Editing a nanobody against a GNAT family acetyltransferase

The target is an acetyltransferase (GNAT) family protein: MTTTRGEDGNRDKSKGSGRGDGYAIDTDPGRLDVGLVHHWLSTDAFWALGRSRATVERSIGGSLNFGVYGPDGGQVAYARVVTDRATFAWLCDVYVAPAHRGRGLGARLATAVRDHLAPYELKRTMLATVDAHELYAKVGFVPVPDPELLMILSSER

The starting nanobody, numbered sequentially along its chain: QVQLQESGGGLVQAGGSLRLSCAASGSIKRIYQMGWYRQAPGKEREFVATITSSGRIVYADSVKGRFTISRDNAKNTVYLQMNSLKPEDTAVYYCAVLAYLRGKKYGAIRYWGQGTQVTVSS

Structure prediction before any mutation:
């Protein structure tokens, strides 16, 4: 399940590609602040509350990771993509730090994900969202035309 | 529009119990998640316990075994039974509800209660 915690993007209608605003997006996993990402997801992302540090580290290791870094170099947002870089991708764990919300960073991050994946010509890039449909629609995501094609096996007993 | 009515906070001695409740009302189509968060002075707000419409429950490590979350779907009400209270549990407790609204095609909205003070004296 993917949604942008704190990307209440409707509050900030500016397009996120402002030059010289000091934010940078980077896929180098060595740059990630793993402790911060764990803190955000486990304590503030409603879809990931209680997620262990070990689970976060494992998920990072199996994914393409995007960090957003502010003017001081500190990490301010995160997104994770599960992909074989050949047939599909799943975008998840999109999170923008509270102090940096309302600036279009969620949409800018999702756009960066889309553009990064474009050369792979994936058959589909998917996500699930509870509260961020308008954000992802701006990037080009649409509801699945035939949602009955999606099935879930849940371990939440 | 959604309104949250919280109750049950107060002052209690260490080792005691309190039960918080929060009723959601308004133009609700469906509630996706309900839960409790808390904020002590000078600290970030932290989750305490959440329950989804499917019944999935998550507790913060600091409260496992002492707190129990439950909900009454017919009343759109969530409860937090807090047992074996410690001074460290002292905080303002906030109800949070993530709900789909009538008349809105997509997207749930998160609503917060006004907060209720829980004070645990030693």
């Amino acid at each position: 399940m993917t949604t942008t915690r704190g990307e209440d993007g409707n509050r900030d209608k500016s397009k996120g590609s402002g030059r010289g605003d000091g934010y940078a997006i980077d896929t180098d996993p060595g740059r990630l602040d793993v402790g911060l990402v764990h803190h955000w997801l486990s304590t503030d992302a409603f879809w990931a509350l209680g997620r262990s540090r070990a689970t976060v580290e494992r998920s990072i290791g199996g994914s393409l990771n995007f960090g957003v870094y502010g003017p001081d170099g500190g990490q301010v947002a995160y997104a994770r993509v599960v992909t074989d870089r050949a047939t599909f991708a799943w975008l998840c764990d999109v999170y923008v730090a509270p102090a940096h919300r309302g600036r279009g960073l969620g949409a800018r991050l999702a756009t960066a994900v889309r553009d990064h994946l474009a050369p792979y010509e994936l058959k589909r890039t998917m996500l699930a969202t509870v509260d961020a449909h308008e954000l992802y629609a701006k990037v080009g995501f649409v509801p699945v035309p035939d949602p009955e094609l999606l099935m879930i096996l849940s371990s939440e007993r | 529009q959604v309104q949250l009515q919280e109750s049950g906070g107060g002052l209690v001695q260490a080792g005691g119990s309190l039960r918080l409740s929060c009723a959601a009302s308004g133009s609700i189509k469906r509630i996706y998640q309900m839960g409790w968060y808390r904020q002590a002075p000078g600290k970030e707000r932290e989750f305490v316990a959440t329950i989804t419409s499917s019944g999935r429950i998550v507790y913060a490590d600091s409260v496992k075994g002492r707190f129990t979350i439950s909900r009454d779907n017919a009343k759109n009400t969530v409860y937090l039974q807090m047992n074996s209270l410690k001074p460290e549990d002292t905080a303002v407790y906030y109800c949070a509800v993530l709900a789909y609204l009538r008349g809105k095609k997509y997207g749930a909205i998160r609503y917060w209660g006004q907060g209720t003070q829980v004070t645990v004296s030693s």

All structures here are model-generated, and every binding effect is predicted from them rather than measured.

Problem: Would Tyr32Met/Ala108Lys hurt how the starting binder, our baseline, sticks to the target?

Solution: Yes, it is predicted to hurt badly. In the baseline, the binder's CDR1 Tyr32 rests against target Phe46 and Val130, while CDR3 Ala108 touches Val130 and forms a backbone-to-backbone hydrogen bond with it. The variant has no reliable pose, so neither edit can be singled out.

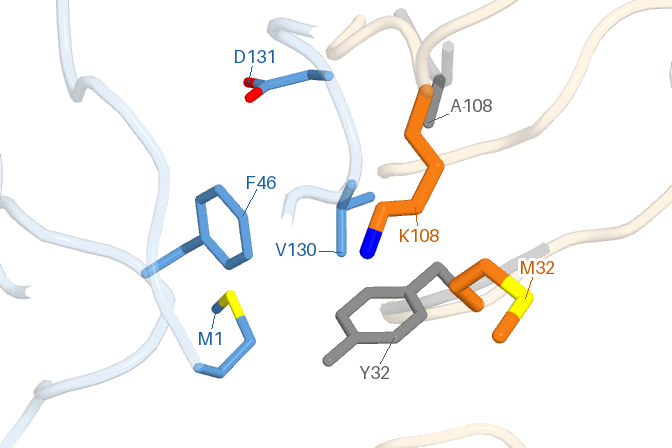
Tyr32Met/Ala108Lys overlaid on the baseline pose near target Phe46 and Val130, with old side chains gray, new ones orange and target residues blue. Dashes in these pictures mark polar contacts in a single prediction; a bond that most other predictions lack is treated as absent in the text.

Problem: Is Tyr32Ser/Tyr100Met likely to hurt the interaction?

Solution: Yes, the predicted loss is large, and no convincing complex emerges. The binder's Tyr100, in CDR3, only grazes target Val130, so the likelier cause is trading the broad ring at 32 for a small, polar serine.

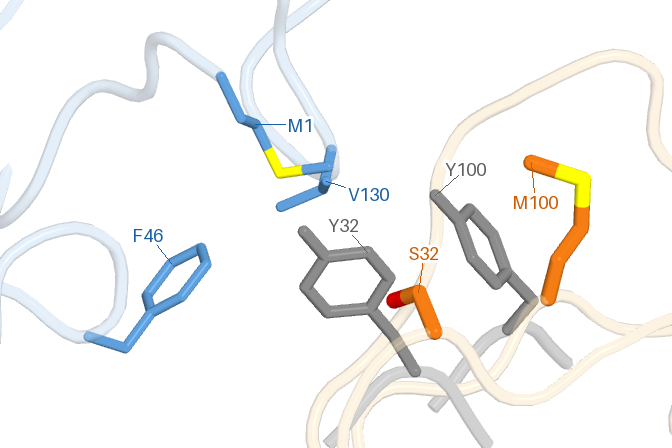
Tyr32Ser/Tyr100Met near target Phe46 and Val130.

Problem: Does Tyr32Leu/Arg56Phe/Tyr106Arg compromise binding relative to the baseline?

Solution: Yes, predicted binding suffers severely. Besides changing Tyr32, this step replaces the binder's CDR2 Arg56, which lies against target Glu156, and CDR3 Tyr106, which covers target His133 and Pro143. With the pose uncertain, their effects cannot be separated.

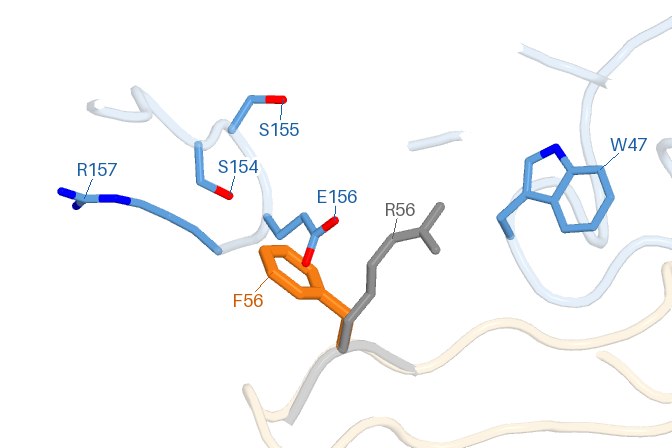
Arg56Phe overlaid on the baseline pose near target Glu156 and Arg157.

Problem: Consider Val58Leu/Ala108Val/Arg110His. Does it raise, lower or preserve binding?

Solution: It lowers predicted binding sharply, leaving no dependable pose. The binder's CDR2 Val58 contacts target Leu49, and CDR3 Arg110 sits near target Arg5, a like charge. Histidine might ease that repulsion, but a branched valine at 108 could crowd the backbone hydrogen bond.

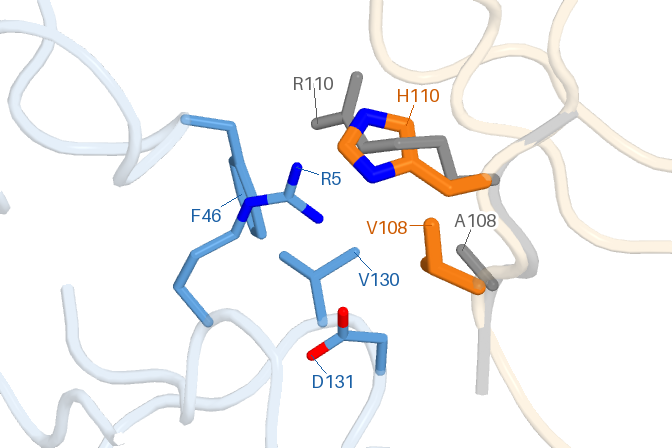
Ala108Val/Arg110His overlaid on the baseline pose near target Arg5, Phe46, Val130 and Asp131.

Problem: True or false: compared with the baseline, Leu98Ile/Tyr106Leu changes binding very little.

Solution: False; predicted binding improves, and this becomes the baseline. In the binder's CDR3, Leu98 touches target Phe46 and Val130, whereas Ile98 keeps only Phe46. Leu106 meets target His133 and Pro143 as tyrosine does. Both edits retain nonpolar packing, but the contacts do not explain the gain.

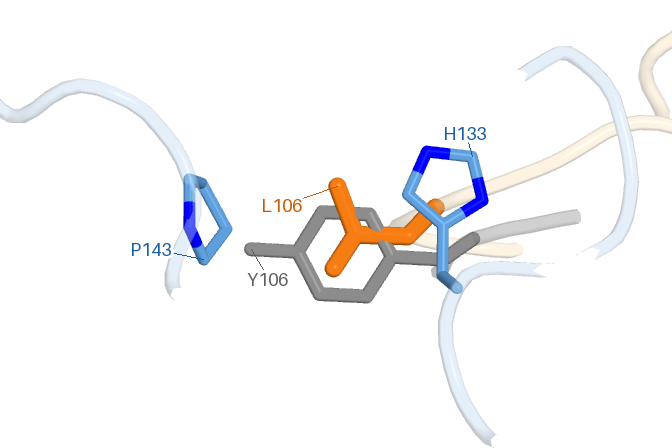
Tyr106Leu beside target His133 and Pro143.

Problem: If we swap in Val58Phe/Ala108Val, does the binder hold onto the target any differently?

Solution: Yes, it is expected to lose much of its hold, and no trustworthy pose is found. Both edits add bulk, at 58 beside target Leu49 and at 108 beside target Val130. Either site may lack the room.

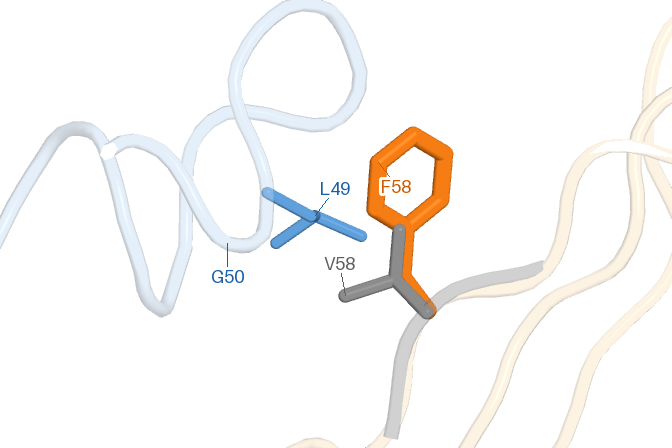
Val58Phe overlaid on the baseline pose near target Leu49 and Gly50.

Problem: Would Thr50Ile/Leu106Asn weaken the binder's grip?

Solution: Yes, it is predicted to. The binder's CDR2 Ile50 keeps threonine's contact with target Leu49, but Asn106 lets go of target His133 and Pro143. A short, polar amide probably covers those rings poorly. A new hydrogen bond from binder Ser54 to target Glu156 does not make up the difference.

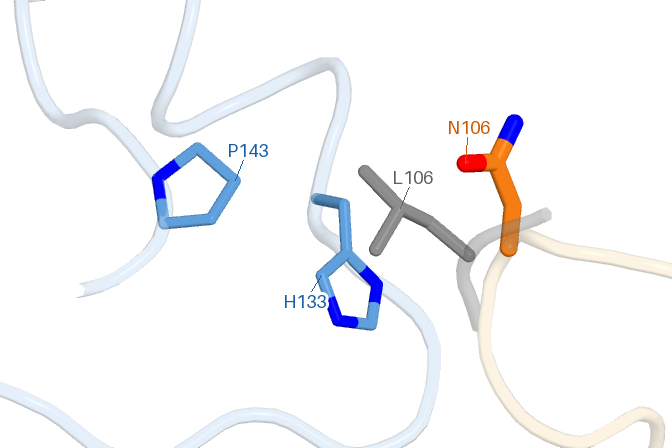
Leu106Asn beside target His133 and Pro143.

Problem: Is Tyr100Phe/Ala108Ile likely to harm the interaction?

Solution: Yes, the predicted harm is considerable, with no settled pose. Position 100 merely loses a hydroxyl at the fringe of the interface. Suspicion falls on the bulkier 108, where the binder's backbone must approach target Val130 closely.

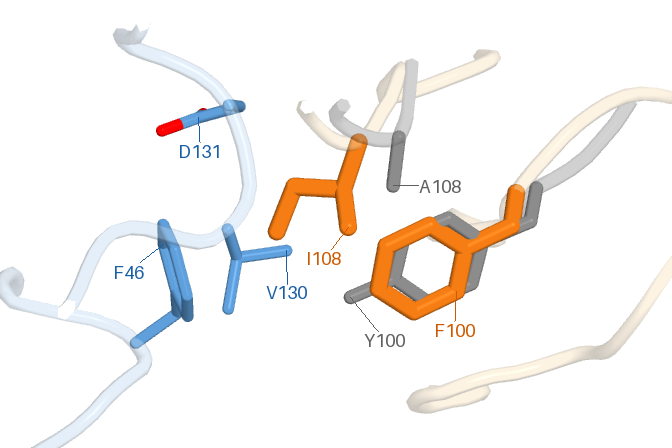
Tyr100Phe/Ala108Ile overlaid on the baseline pose near target Phe46 and Val130.

Problem: Does Val58Ile/Ile98Thr/Leu106Ile compromise binding?

Solution: Yes, heavily, by prediction. The binder's Ile58 still meets target Leu49, but Thr98 gives up target Phe46 and only brushes Val130, while Ile106 keeps target His133 without Pro143. Thinner nonpolar packing at both CDR3 sites plausibly explains the drop.

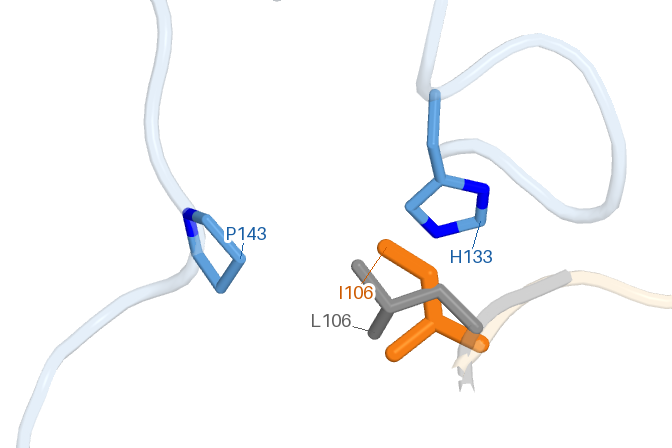
Leu106Ile beside target His133 and Pro143.

Problem: Consider Tyr32Leu/Ile98Thr. Does binding rise, fall or stay the same?

Solution: It falls steeply in the prediction, and the binder cannot be placed with confidence. Its Tyr32 and Ile98 both lean on target Phe46, so shrinking them together may leave that ring with too little cover.

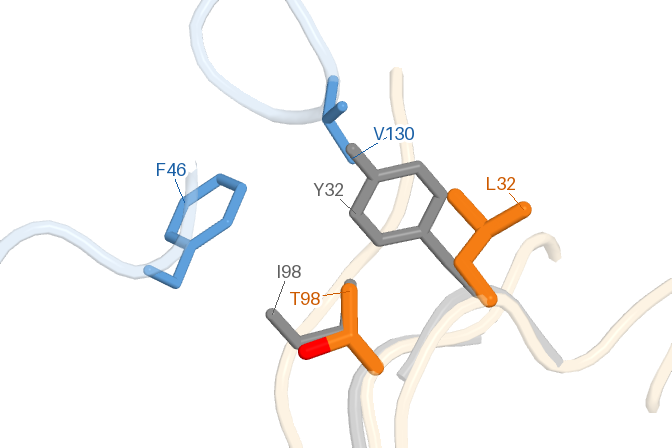
Tyr32Leu/Ile98Thr overlaid on the baseline pose near target Phe46 and Val130.

Problem: True or false: Arg56Ser/Arg110Leu makes little difference to binding.

Solution: False; predicted binding deteriorates greatly, with no credible pose. In this baseline, the binder's Arg56 only skims target Arg157, and Arg110 only skims target Phe46. Such light contacts do not account for so large a loss.

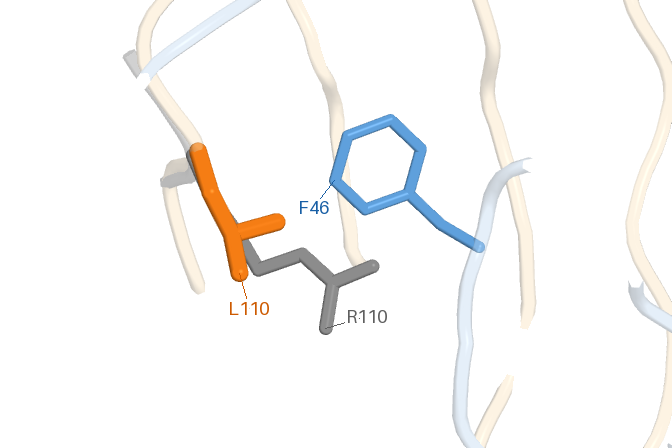
Arg110Leu overlaid on the baseline pose near target Phe46.

Problem: With Ile98Arg/Tyr100Arg/Leu106Tyr swapped in, does the binder hold on any differently?

Solution: Yes, its predicted hold is far weaker. The binder's Arg98 keeps target Phe46 and adds a salt bridge to target Asp131, but Arg100 loses the light touch on target Val130, and Tyr106 reaches His133 without Pro143. Binder Gln33 moves against target Phe46 as Tyr32 leaves it. The salt bridge apparently cannot offset the disturbed packing.

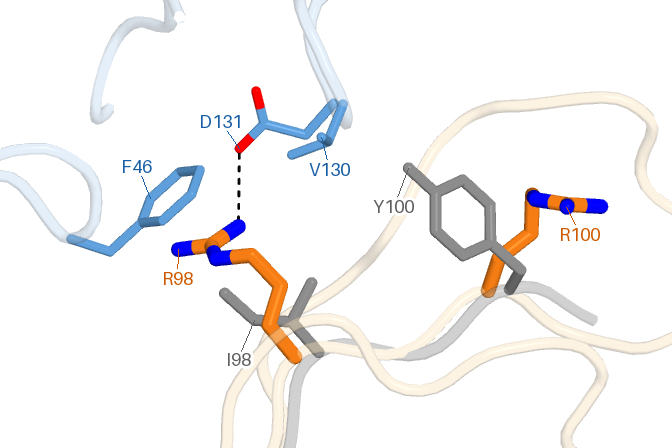
Ile98Arg/Tyr100Arg near target Phe46, Val130 and Asp131.

Problem: Would Arg56Val/Val58Leu hurt how the binder sticks?

Solution: Yes, it is predicted to hurt a great deal, and the pose is unresolved. These CDR2 edits remove a positive charge near target Arg157 and enlarge the side chain facing target Leu49. The baseline contacts offer no clear explanation.

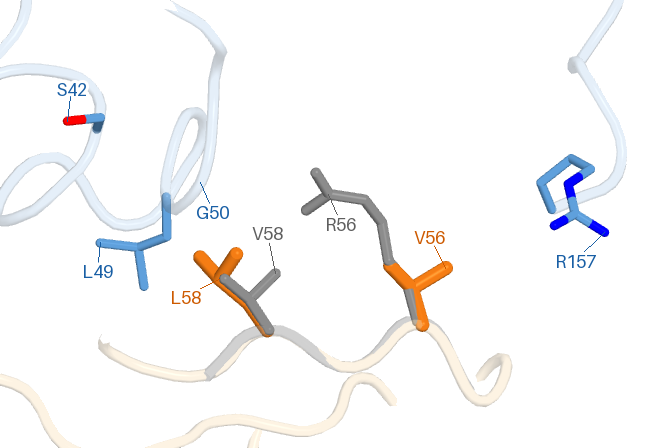
Arg56Val/Val58Leu overlaid on the baseline pose near target Leu49 and Arg157.

Problem: Is Tyr32Phe/Thr50Ser/Tyr100Lys likely to damage the interaction?

Solution: Yes, substantial damage is predicted, without a reliable pose. The binder keeps a ring at 32, loses a methyl group beside target Leu49 and gains a charge near nonpolar target Val130. We cannot tell whether the hydroxyl of Tyr32 itself matters.

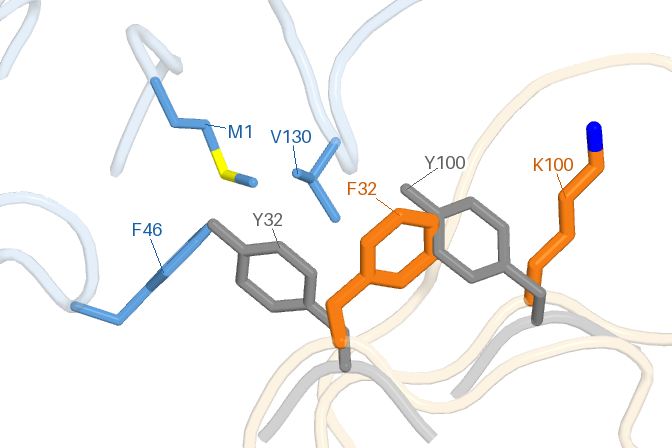
Tyr32Phe/Tyr100Lys near target Phe46 and Val130.

Problem: Does Thr52Arg/Leu106Tyr/Arg110His compromise binding relative to the baseline?

Solution: No, it is a predicted improvement and becomes the baseline. The binder's CDR2 Thr52 has no stable contact, whereas Arg52 hydrogen-bonds to the backbone of target Phe46 and Trp47, and binder Gln33 gives up its bond to the Phe46 backbone. Tyr106 retains target His133 and Pro143. His110 nestles against target Phe46 and Asp131 and hydrogen-bonds to the latter, where arginine only grazed Phe46.

Arginine's reach and histidine's compact, polar ring probably suit these sites, though no edit is tested alone. The heavy predicted loss when Arg110His appeared earlier may therefore stem from its companions.

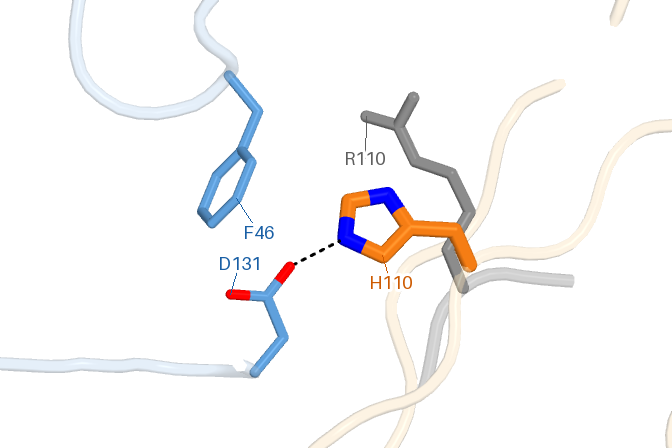
Arg110His beside target Phe46 and Asp131.

Problem: Consider Tyr100His/Gly107Asn/His110Met. Does it raise, lower or preserve binding?

Solution: It lowers predicted binding greatly. In the binder's CDR3, His100 loses the faint contact with target Val130, and Asn107 loses glycine's light touches on target Val130, Asp131 and His133. Met110 keeps target Phe46 but not Asp131. The pose shifts, pulling binder Tyr32 off target Phe46 and Val130 and breaking Arg52's bond to Phe46. The lost hydrogen bond at 110 or glycine's lost flexibility could be responsible.

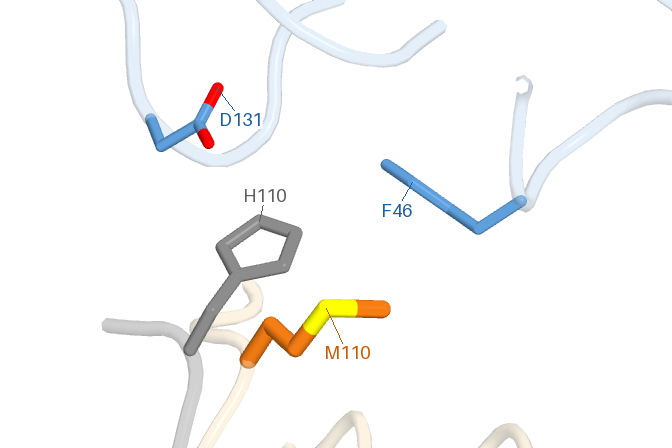
His110Met beside target Phe46 and Asp131.

Problem: True or false: Tyr32His/Ile98Pro/Tyr106His changes binding very little.

Solution: False; predicted binding drops sharply, and no clear pose remains. Smaller, more polar rings replace the binder's tyrosines facing target Phe46/Val130 and His133/Pro143. Proline at 98, beside target Phe46, may also distort the base of CDR3.

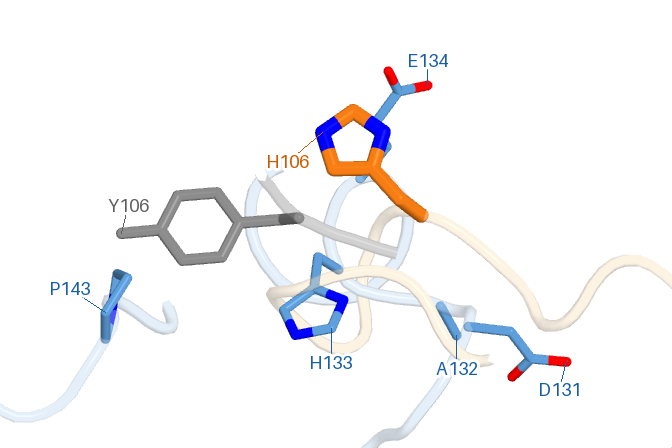
Tyr106His overlaid on the baseline pose near target His133 and Pro143.

The best design overall carries Thr52Arg/Leu98Ile/Arg110His, with Tyr106 restored. It is predicted to bind far better than the start, with moderate confidence in its interface.

Its sequence: QVQLQESGGGLVQAGGSLRLSCAASGSIKRIYQMGWYRQAPGKEREFVATIRSSGRIVYADSVKGRFTISRDNAKNTVYLQMNSLKPEDTAVYYCAVIAYLRGKKYGAIHYWGQGTQVTVSS

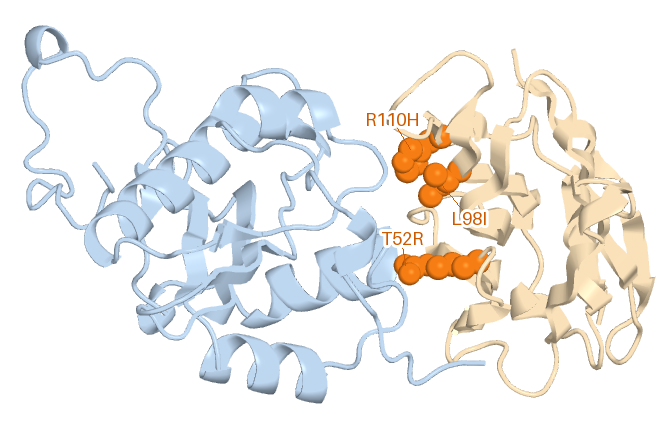
The final complex, with the target pale blue, the binder pale orange and side chains that differ from the start as orange spheres.

What does this target want? The predictions favor close cover of its Phe46 and Val130, supported by hydrogen bonds. On the binder, that means tyrosine at 32, a nonpolar isoleucine at 98 and a small alanine at 108, whose backbone pairs with target Val130. They favor a long hydrogen-bond donor, arginine, at 52 for the backbone of target Phe46 and Trp47, and histidine at 110 for target Phe46 and Asp131. Position 106 appears to need tyrosine or leucine to span target His133 and Pro143. At the edges, the binder's framework Phe47 lies against target Leu49 and Gly50, and its Arg56 against target Glu156.

The predictions disfavor replacing binder Tyr32, Arg56 or Tyr100, enlarging 58 or 108, and putting polar residues at 98 or short polar ones at 106. Because every step combines edits, each of these preferences remains an inference.